# Side-chain replacements in a nanobody against a Moraxella DUF596 protein

The target is a DUF596 domain-containing protein from Moraxella.

Target sequence: MKQIELIIHTFLNRHFASELYFLWDDVWAVSENLIQPPCEEIIYDNETAFFLALELLFAQNYCRLITNDGNKEIDDEIAKMDAKQACQLLKDVWIGEEAMNKLDEENQYVGWWFRILCPYNIVHRYVDEDGEERWVLN

Starting nanobody, numbered sequentially along the chain: EVQLVESGGGLVQPGGSLTLSCAASGFTFSRYAMAWYRQAPGKKRELVAGINIGSSIVYMDSVKGRFTISRDNAKNSVYLQMNSLRAEDTAVYYCAAYDVDGGVKEYWGQGTLVTVSS

Every structure and outcome here is a computed prediction, and none comes from a binding experiment.

1. What is tyrosine in place of Asn52, in the binder's CDR2, likely to do to binding? Likely diminish it greatly. Asn52 hydrogen-bonds to the backbone of target Arg115 and rests against target Ile116. With tyrosine, the nanobody has no reliably predicted position on the target, perhaps because the ring needs more room than the small amide it replaces. The starting design remains the running best.

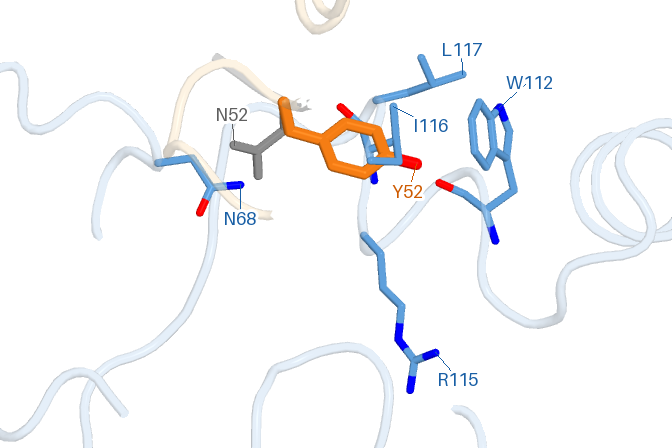
Tyrosine (orange) in place of binder Asn52 (gray), overlaid on the earlier design's pose, with target residues including Arg115 and Ile116 in blue. The close-ups each come from a single predicted structure, whose polar contacts are dashed; a bond that most other predictions lack is treated as absent in the text.

2. Does leucine in place of Val104, in the binder's CDR3, compromise binding relative to the running best? No, it is a predicted improvement. Valine touches target Ile95, while leucine keeps that contact and also reaches Leu103 on a target helix. The extra carbon probably lets it cover more of this nonpolar surface. Leu104 is carried forward.

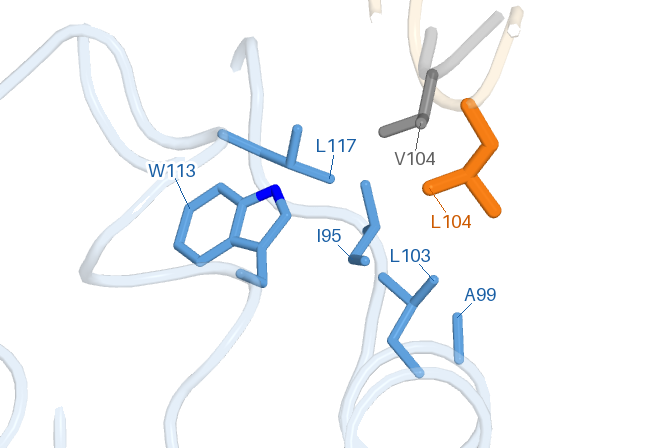
Leucine in place of binder Val104, with target Ile95, Leu103 and Leu117.

3. In which direction does asparagine in place of Gly54, in the binder's CDR2, shift affinity? Downward; affinity likely drops steeply. Glycine only grazes target Asn68 and Asp69, yet the variant yields no dependable model of the complex. Glycine fits tight spaces and allows backbone angles that other residues resist, and either property could matter here. Gly54 stays.

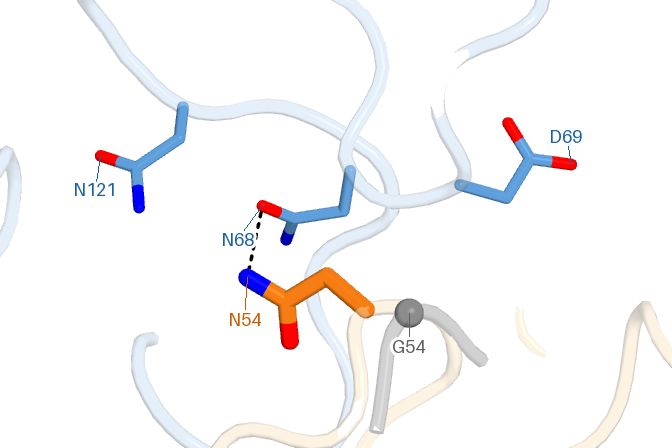
Asparagine in place of binder Gly54, with target Asn68, Asp69 and Asn121.

4. Which direction does binding move with phenylalanine in place of Asp101, in the binder's CDR3? Upward, in the prediction. Aspartate has no lasting contact with the target, whereas phenylalanine lies against target Pro119. Elsewhere, binder Leu104 gains contact with target Leu117, and binder Arg31 loses its salt bridge to target Asp69. Aromatic rings pair well with proline, and the added nonpolar contact seems to outweigh the lost charge pair. Phe101 joins the running best.

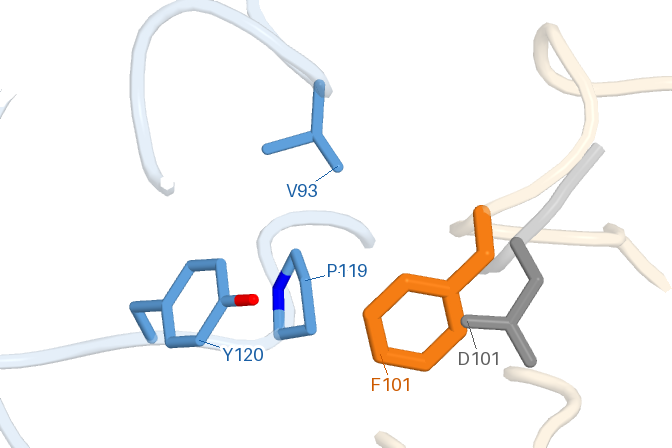
Phenylalanine in place of binder Asp101, with target Val93, Pro119 and Tyr120.

5. Would the variant with phenylalanine in place of binder Asn52 be a stronger or a weaker candidate for binding? Much weaker, the prediction suggests. The CDR2 asparagine bonds to the backbone of target Arg115 and touches target Ile116, while the variant cannot be placed with any certainty. Phenylalanine fares like tyrosine, which points to the bulky ring as the difficulty, with or without a hydroxyl. Asn52 stays.

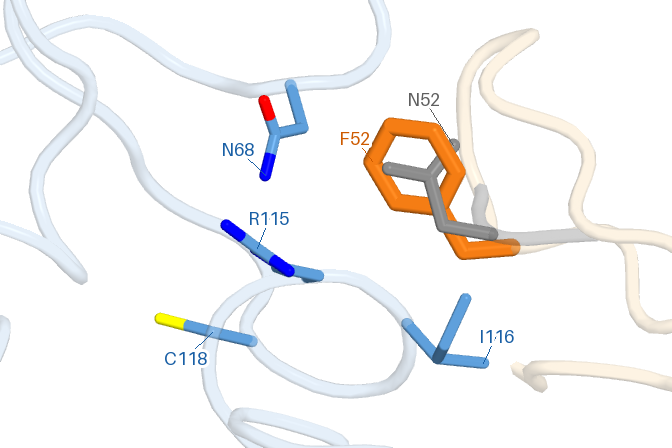
Phenylalanine in place of binder Asn52, with target Asn68, Arg115 and Ile116.

6. What is arginine in place of Gly50, in the binder's CDR2, likely to do to binding? Likely diminish it severely. Glycine lies at the edge of contact with target Trp112 and Ile116. The variant has no trustworthy modelled arrangement, so its contacts are unknown, but a long, charged side chain is plausibly hard to bury against these hydrophobic helix residues. The running best keeps Gly50.

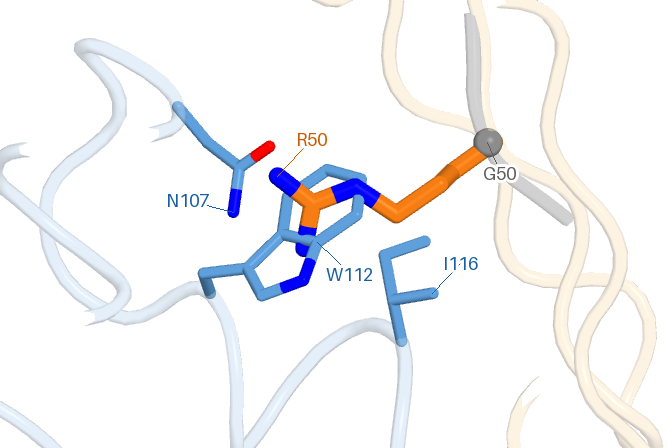
Arginine in place of binder Gly50, overlaid on the earlier design's pose, with target Asn107, Trp112 and Ile116.

7. Does isoleucine in place of binder Gly50 compromise binding relative to the running best? Yes, it is predicted to, though less than arginine. Isoleucine presses against target Trp112 and Ile116, which glycine only skims, and binder Asn52 gains a hydrogen bond to the backbone of target Ile116. However, binder Ala33 loses contact with target Ile116, and binder Tyr37 loses both its hydrogen bond and its packing with target Asn107. The added bulk may prop the neighboring surfaces apart. Gly50 stays.

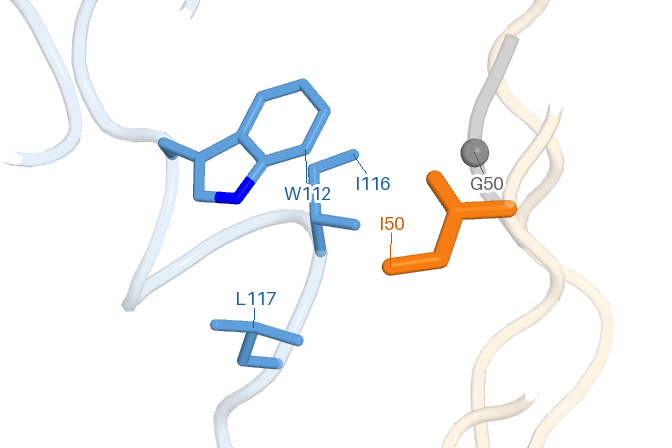
Isoleucine in place of binder Gly50, with target Trp112, Ile116 and Leu117.

8. In which direction does serine in place of Ile53, in the binder's CDR2, shift affinity? Neither direction; affinity is likely about unchanged. Isoleucine sits against target Asp69 and Pro119, while the smaller serine only brushes them and target Asn68. Binder Val100 picks up target Val93 as binder Leu104 lets go of target Leu117. The isoleucine's contacts appear to be of modest value or easily offset. The running best retains Ile53.

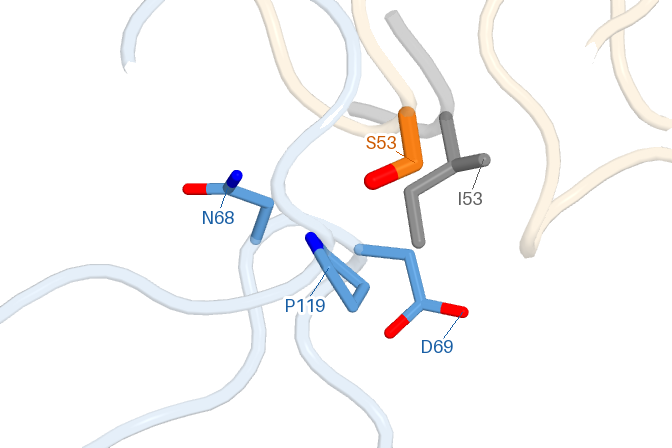
Serine in place of binder Ile53, with target Asn68, Asp69 and Pro119.

9. Which direction does binding move with alanine in place of binder Gly54? Sharply downward, as modelled. Alanine meets target Asn68, where glycine has only a faint contact with that residue and target Asp69. This new contact does not explain the loss. Since even a methyl group is costly, the CDR2 loop may depend on glycine's backbone freedom or on its lack of a side chain. Gly54 stays.

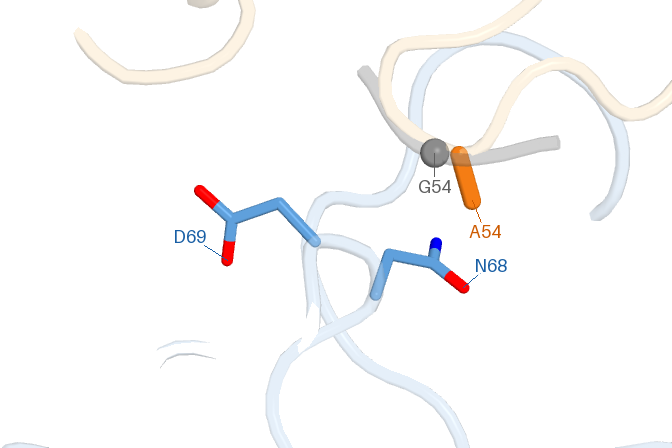
Alanine in place of binder Gly54, with target Asn68 and Asp69.

10. Would the variant with phenylalanine in place of Tyr98, in the binder's CDR3, be a stronger or a weaker candidate? Neither; its predicted binding seems equivalent. Both rings lean on target Leu117. They differ only by tyrosine's hydroxyl, so the ring probably supplies what this nonpolar contact needs. The running best keeps Tyr98.

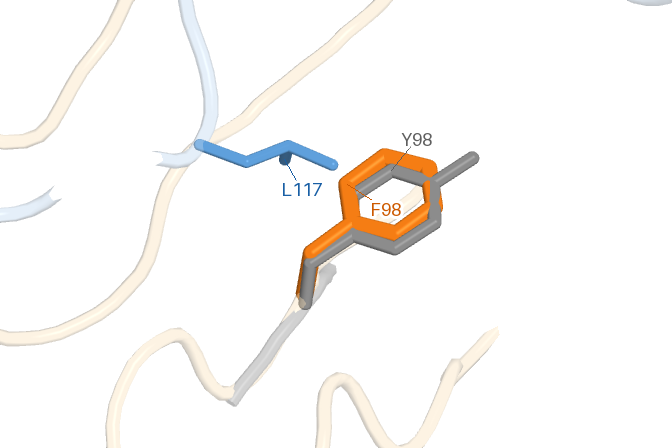
Phenylalanine in place of binder Tyr98, with target Leu117.

11. What is tryptophan in place of Leu104, in the binder's CDR3, likely to do to binding? Likely diminish it. In the running best, leucine contacts target Ile95 and Leu117. Tryptophan keeps both and adds target Trp113, so the contacts alone do not account for the decline. With leucine ahead of both valine and tryptophan, this patch seems to suit a hydrophobic side chain of intermediate size. Leu104 stays.

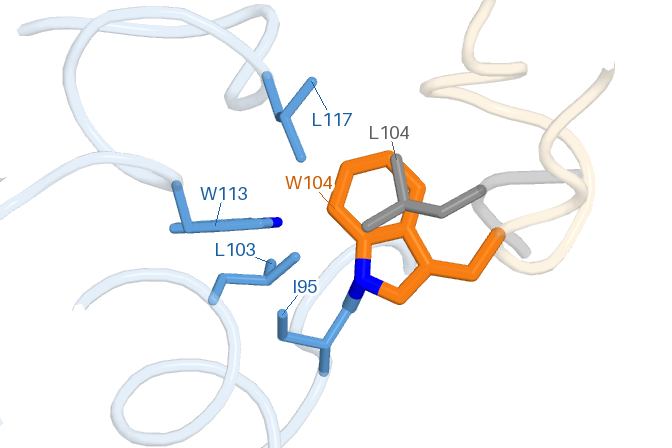
Tryptophan in place of binder Leu104, with target Ile95, Trp113 and Leu117.

12. Does isoleucine in place of Val58, in the binder's CDR2, compromise binding relative to the running best? No, it roughly matches it in the prediction. Either side chain nestles against target Tyr109, Trp112 and Ile116, and binder Ala35 gains contact with target Trp112 in the variant. Valine apparently covers this hydrophobic patch well enough that another carbon adds little. Val58 is retained.

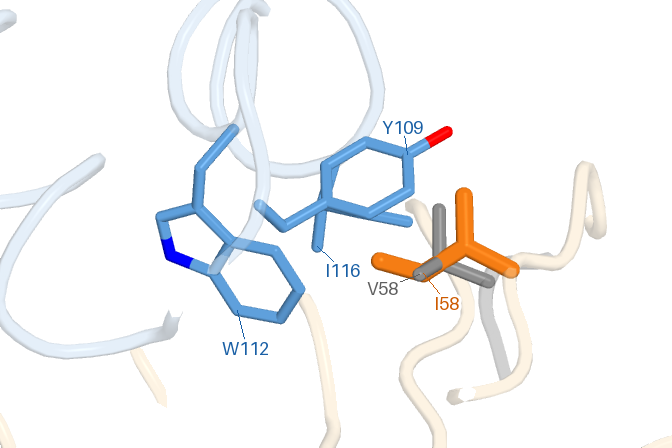
Isoleucine in place of binder Val58, with target Tyr109, Trp112 and Ile116.

13. In which direction does alanine in place of Ile57, in the binder's CDR2, shift affinity? Upward; affinity likely rises. Isoleucine scarcely reaches target Ile116, alanine makes no persistent contact, and binder Asn52 loses its hydrogen bond to the backbone of target Arg115. These changes leave the gain unexplained, though they suggest that this hydrogen bond is dispensable. Ala57 is carried forward alongside Phe101 and Leu104.

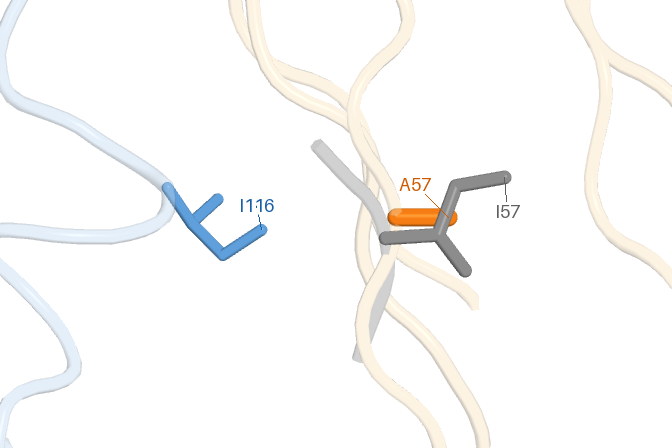
Alanine in place of binder Ile57, with target Ile116.

14. Which direction does binding move with arginine in place of binder Ile53? Nowhere; predicted binding stays about flat. Arginine keeps isoleucine's contacts with target Asp69 and Pro119, adds a salt bridge to that aspartate, and hydrogen-bonds to target Asn68 and the backbone of target Pro119. As with serine, binder Val100 gains target Val93 while binder Leu104 loses target Leu117. The new polar bonds may only repay the cost of shedding water and immobilizing a flexible side chain. Ile53 stays.

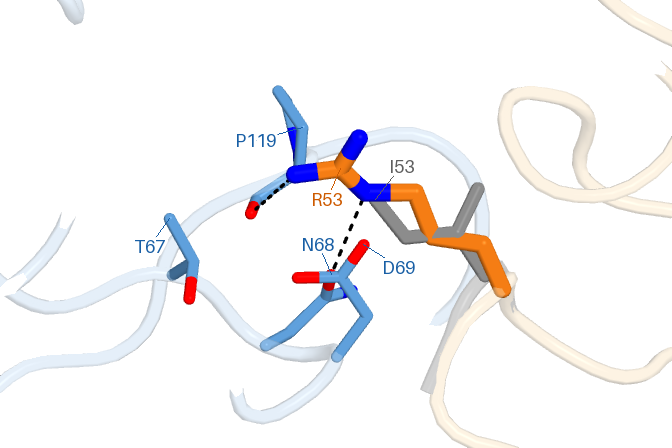
Arginine in place of binder Ile53, with target Asn68, Asp69 and Pro119.

15. Would the variant with valine in place of Phe101, in the binder's CDR3, be a stronger or a weaker candidate? Weaker, by the prediction. In the running best, the ring touches both Val93 and Pro119 of the target, while valine holds no steady contact. Being hydrophobic is apparently not enough here, since the side chain also has to span the distance to the target. Phe101 stays.

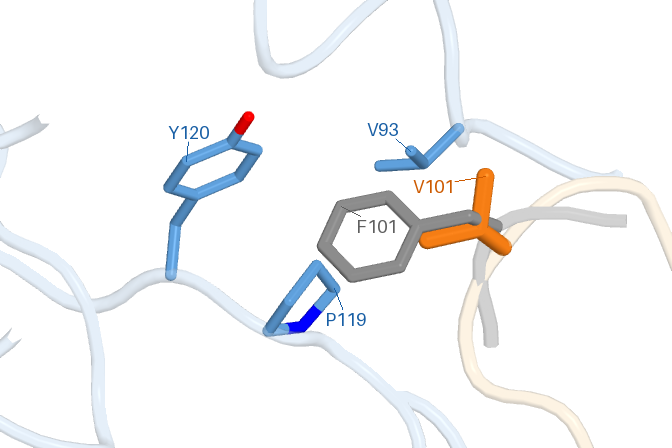
Valine in place of binder Phe101, with target Val93, Pro119 and Tyr120.

16. What is leucine in place of binder Ile53 likely to do to binding? Likely little or nothing. Leucine preserves the contact with target Pro119 and gives up the one with target Asp69. Small polar, long charged and branched nonpolar side chains all fare about equally here, which suggests that this CDR2 position is permissive. The running best keeps Ile53.

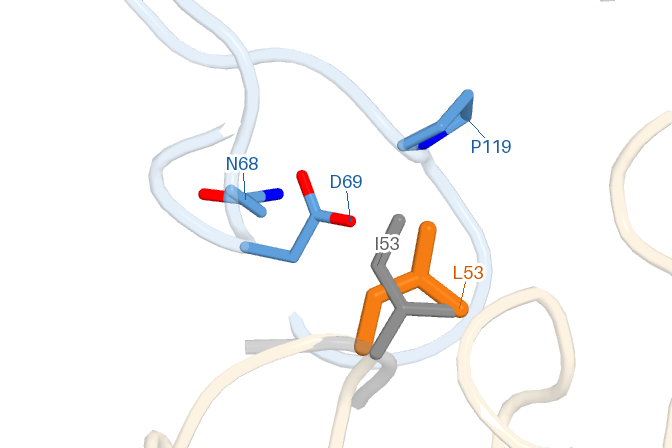
Leucine in place of binder Ile53, with target Asn68, Asp69 and Pro119.

17. Does alanine in place of binder Gly54 compromise binding now that the running best carries Ala57? Yes, the predicted loss is again large. Alanine rests on target Asn68, where glycine hardly meets the target loop. Binder Asn52 regains its hydrogen bond to the backbone of target Arg115, and binder Ala33 loses contact with target Leu117. The same outcome in both backgrounds supports a need for glycine itself, and Gly54 stays.

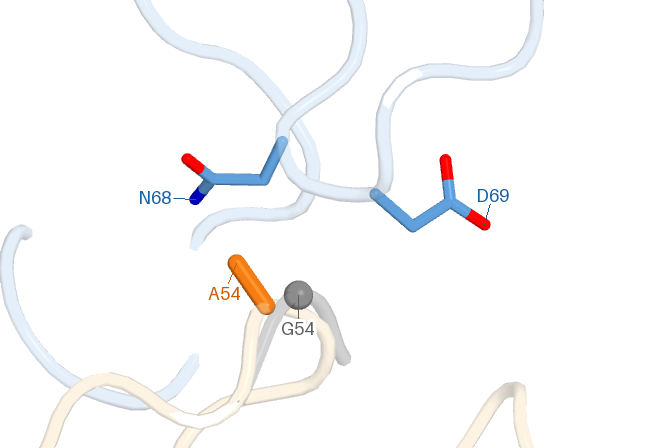
Alanine in place of binder Gly54, shown beside target Asn68 and Asp69.

18. In which direction does alanine in place of binder Phe101 shift affinity? Downward; affinity likely drops. The ring's contacts with target Val93 and Pro119 disappear, and neighboring binder Val100 also parts from target Pro119. Like aspartate and valine, alanine seems too short to engage this surface from its place in CDR3. Phe101 stays.

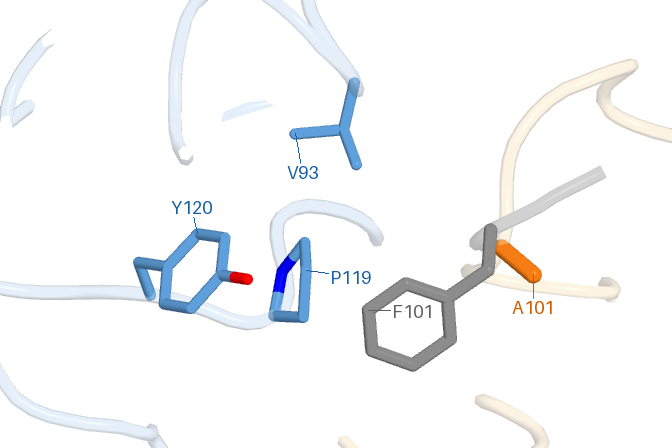
Alanine in place of binder Phe101, with target Val93, Pro119 and Tyr120.

The best design overall is the one from trial 13, with alanine in place of Ile57, phenylalanine in place of Asp101 and leucine in place of Val104. It is predicted to bind far better than the starting nanobody, and its interface is modelled with confidence.

Its sequence: EVQLVESGGGLVQPGGSLTLSCAASGFTFSRYAMAWYRQAPGKKRELVAGINIGSSAVYMDSVKGRFTISRDNAKNSVYLQMNSLRAEDTAVYYCAAYDVFGGLKEYWGQGTLVTVSS

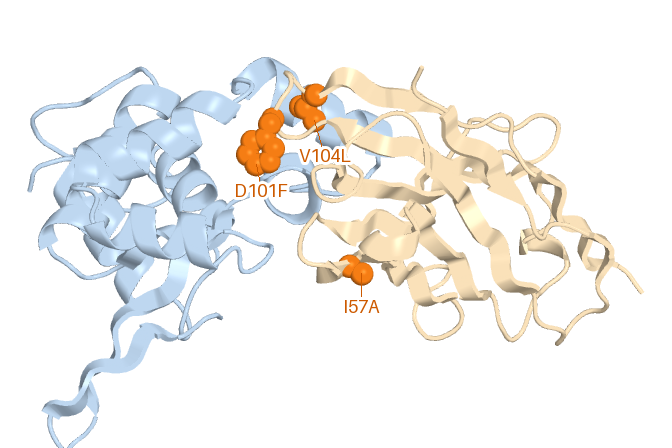
The whole final complex, with the target in pale blue, the binder in pale orange and the side chains that differ from the start as orange spheres.

The predictions favor a binder that covers the target's nonpolar surface around Trp112, Ile116, Leu117 and Pro119. Binder Ala33, Ala35, Leu47 and Val58 lie against the helical part of that surface, while binder Tyr37 hydrogen-bonds to target Asn107 and binder Met60 touches target Gln108. Of these binder positions, only 58 is varied, and valine and isoleucine serve about equally.

In the binder's CDR3, they favor hydrophobic side chains with suitable reach: phenylalanine at 101 for target Val93 and Pro119, leucine at 104 for target Ile95 and Leu117, and tyrosine or phenylalanine at 98 for target Leu117. Binder Val100 also contacts this patch. Short side chains at 101 fare worse, as do valine and tryptophan at 104.

In the binder's CDR2, they favor compact residues: glycine at 50 and 54, asparagine at 52 and alanine at 57, with a freer choice at 53. They argue against bulk at 50, aromatic rings at 52 and even a methyl group at 54, including where the larger side chain adds contact with the target.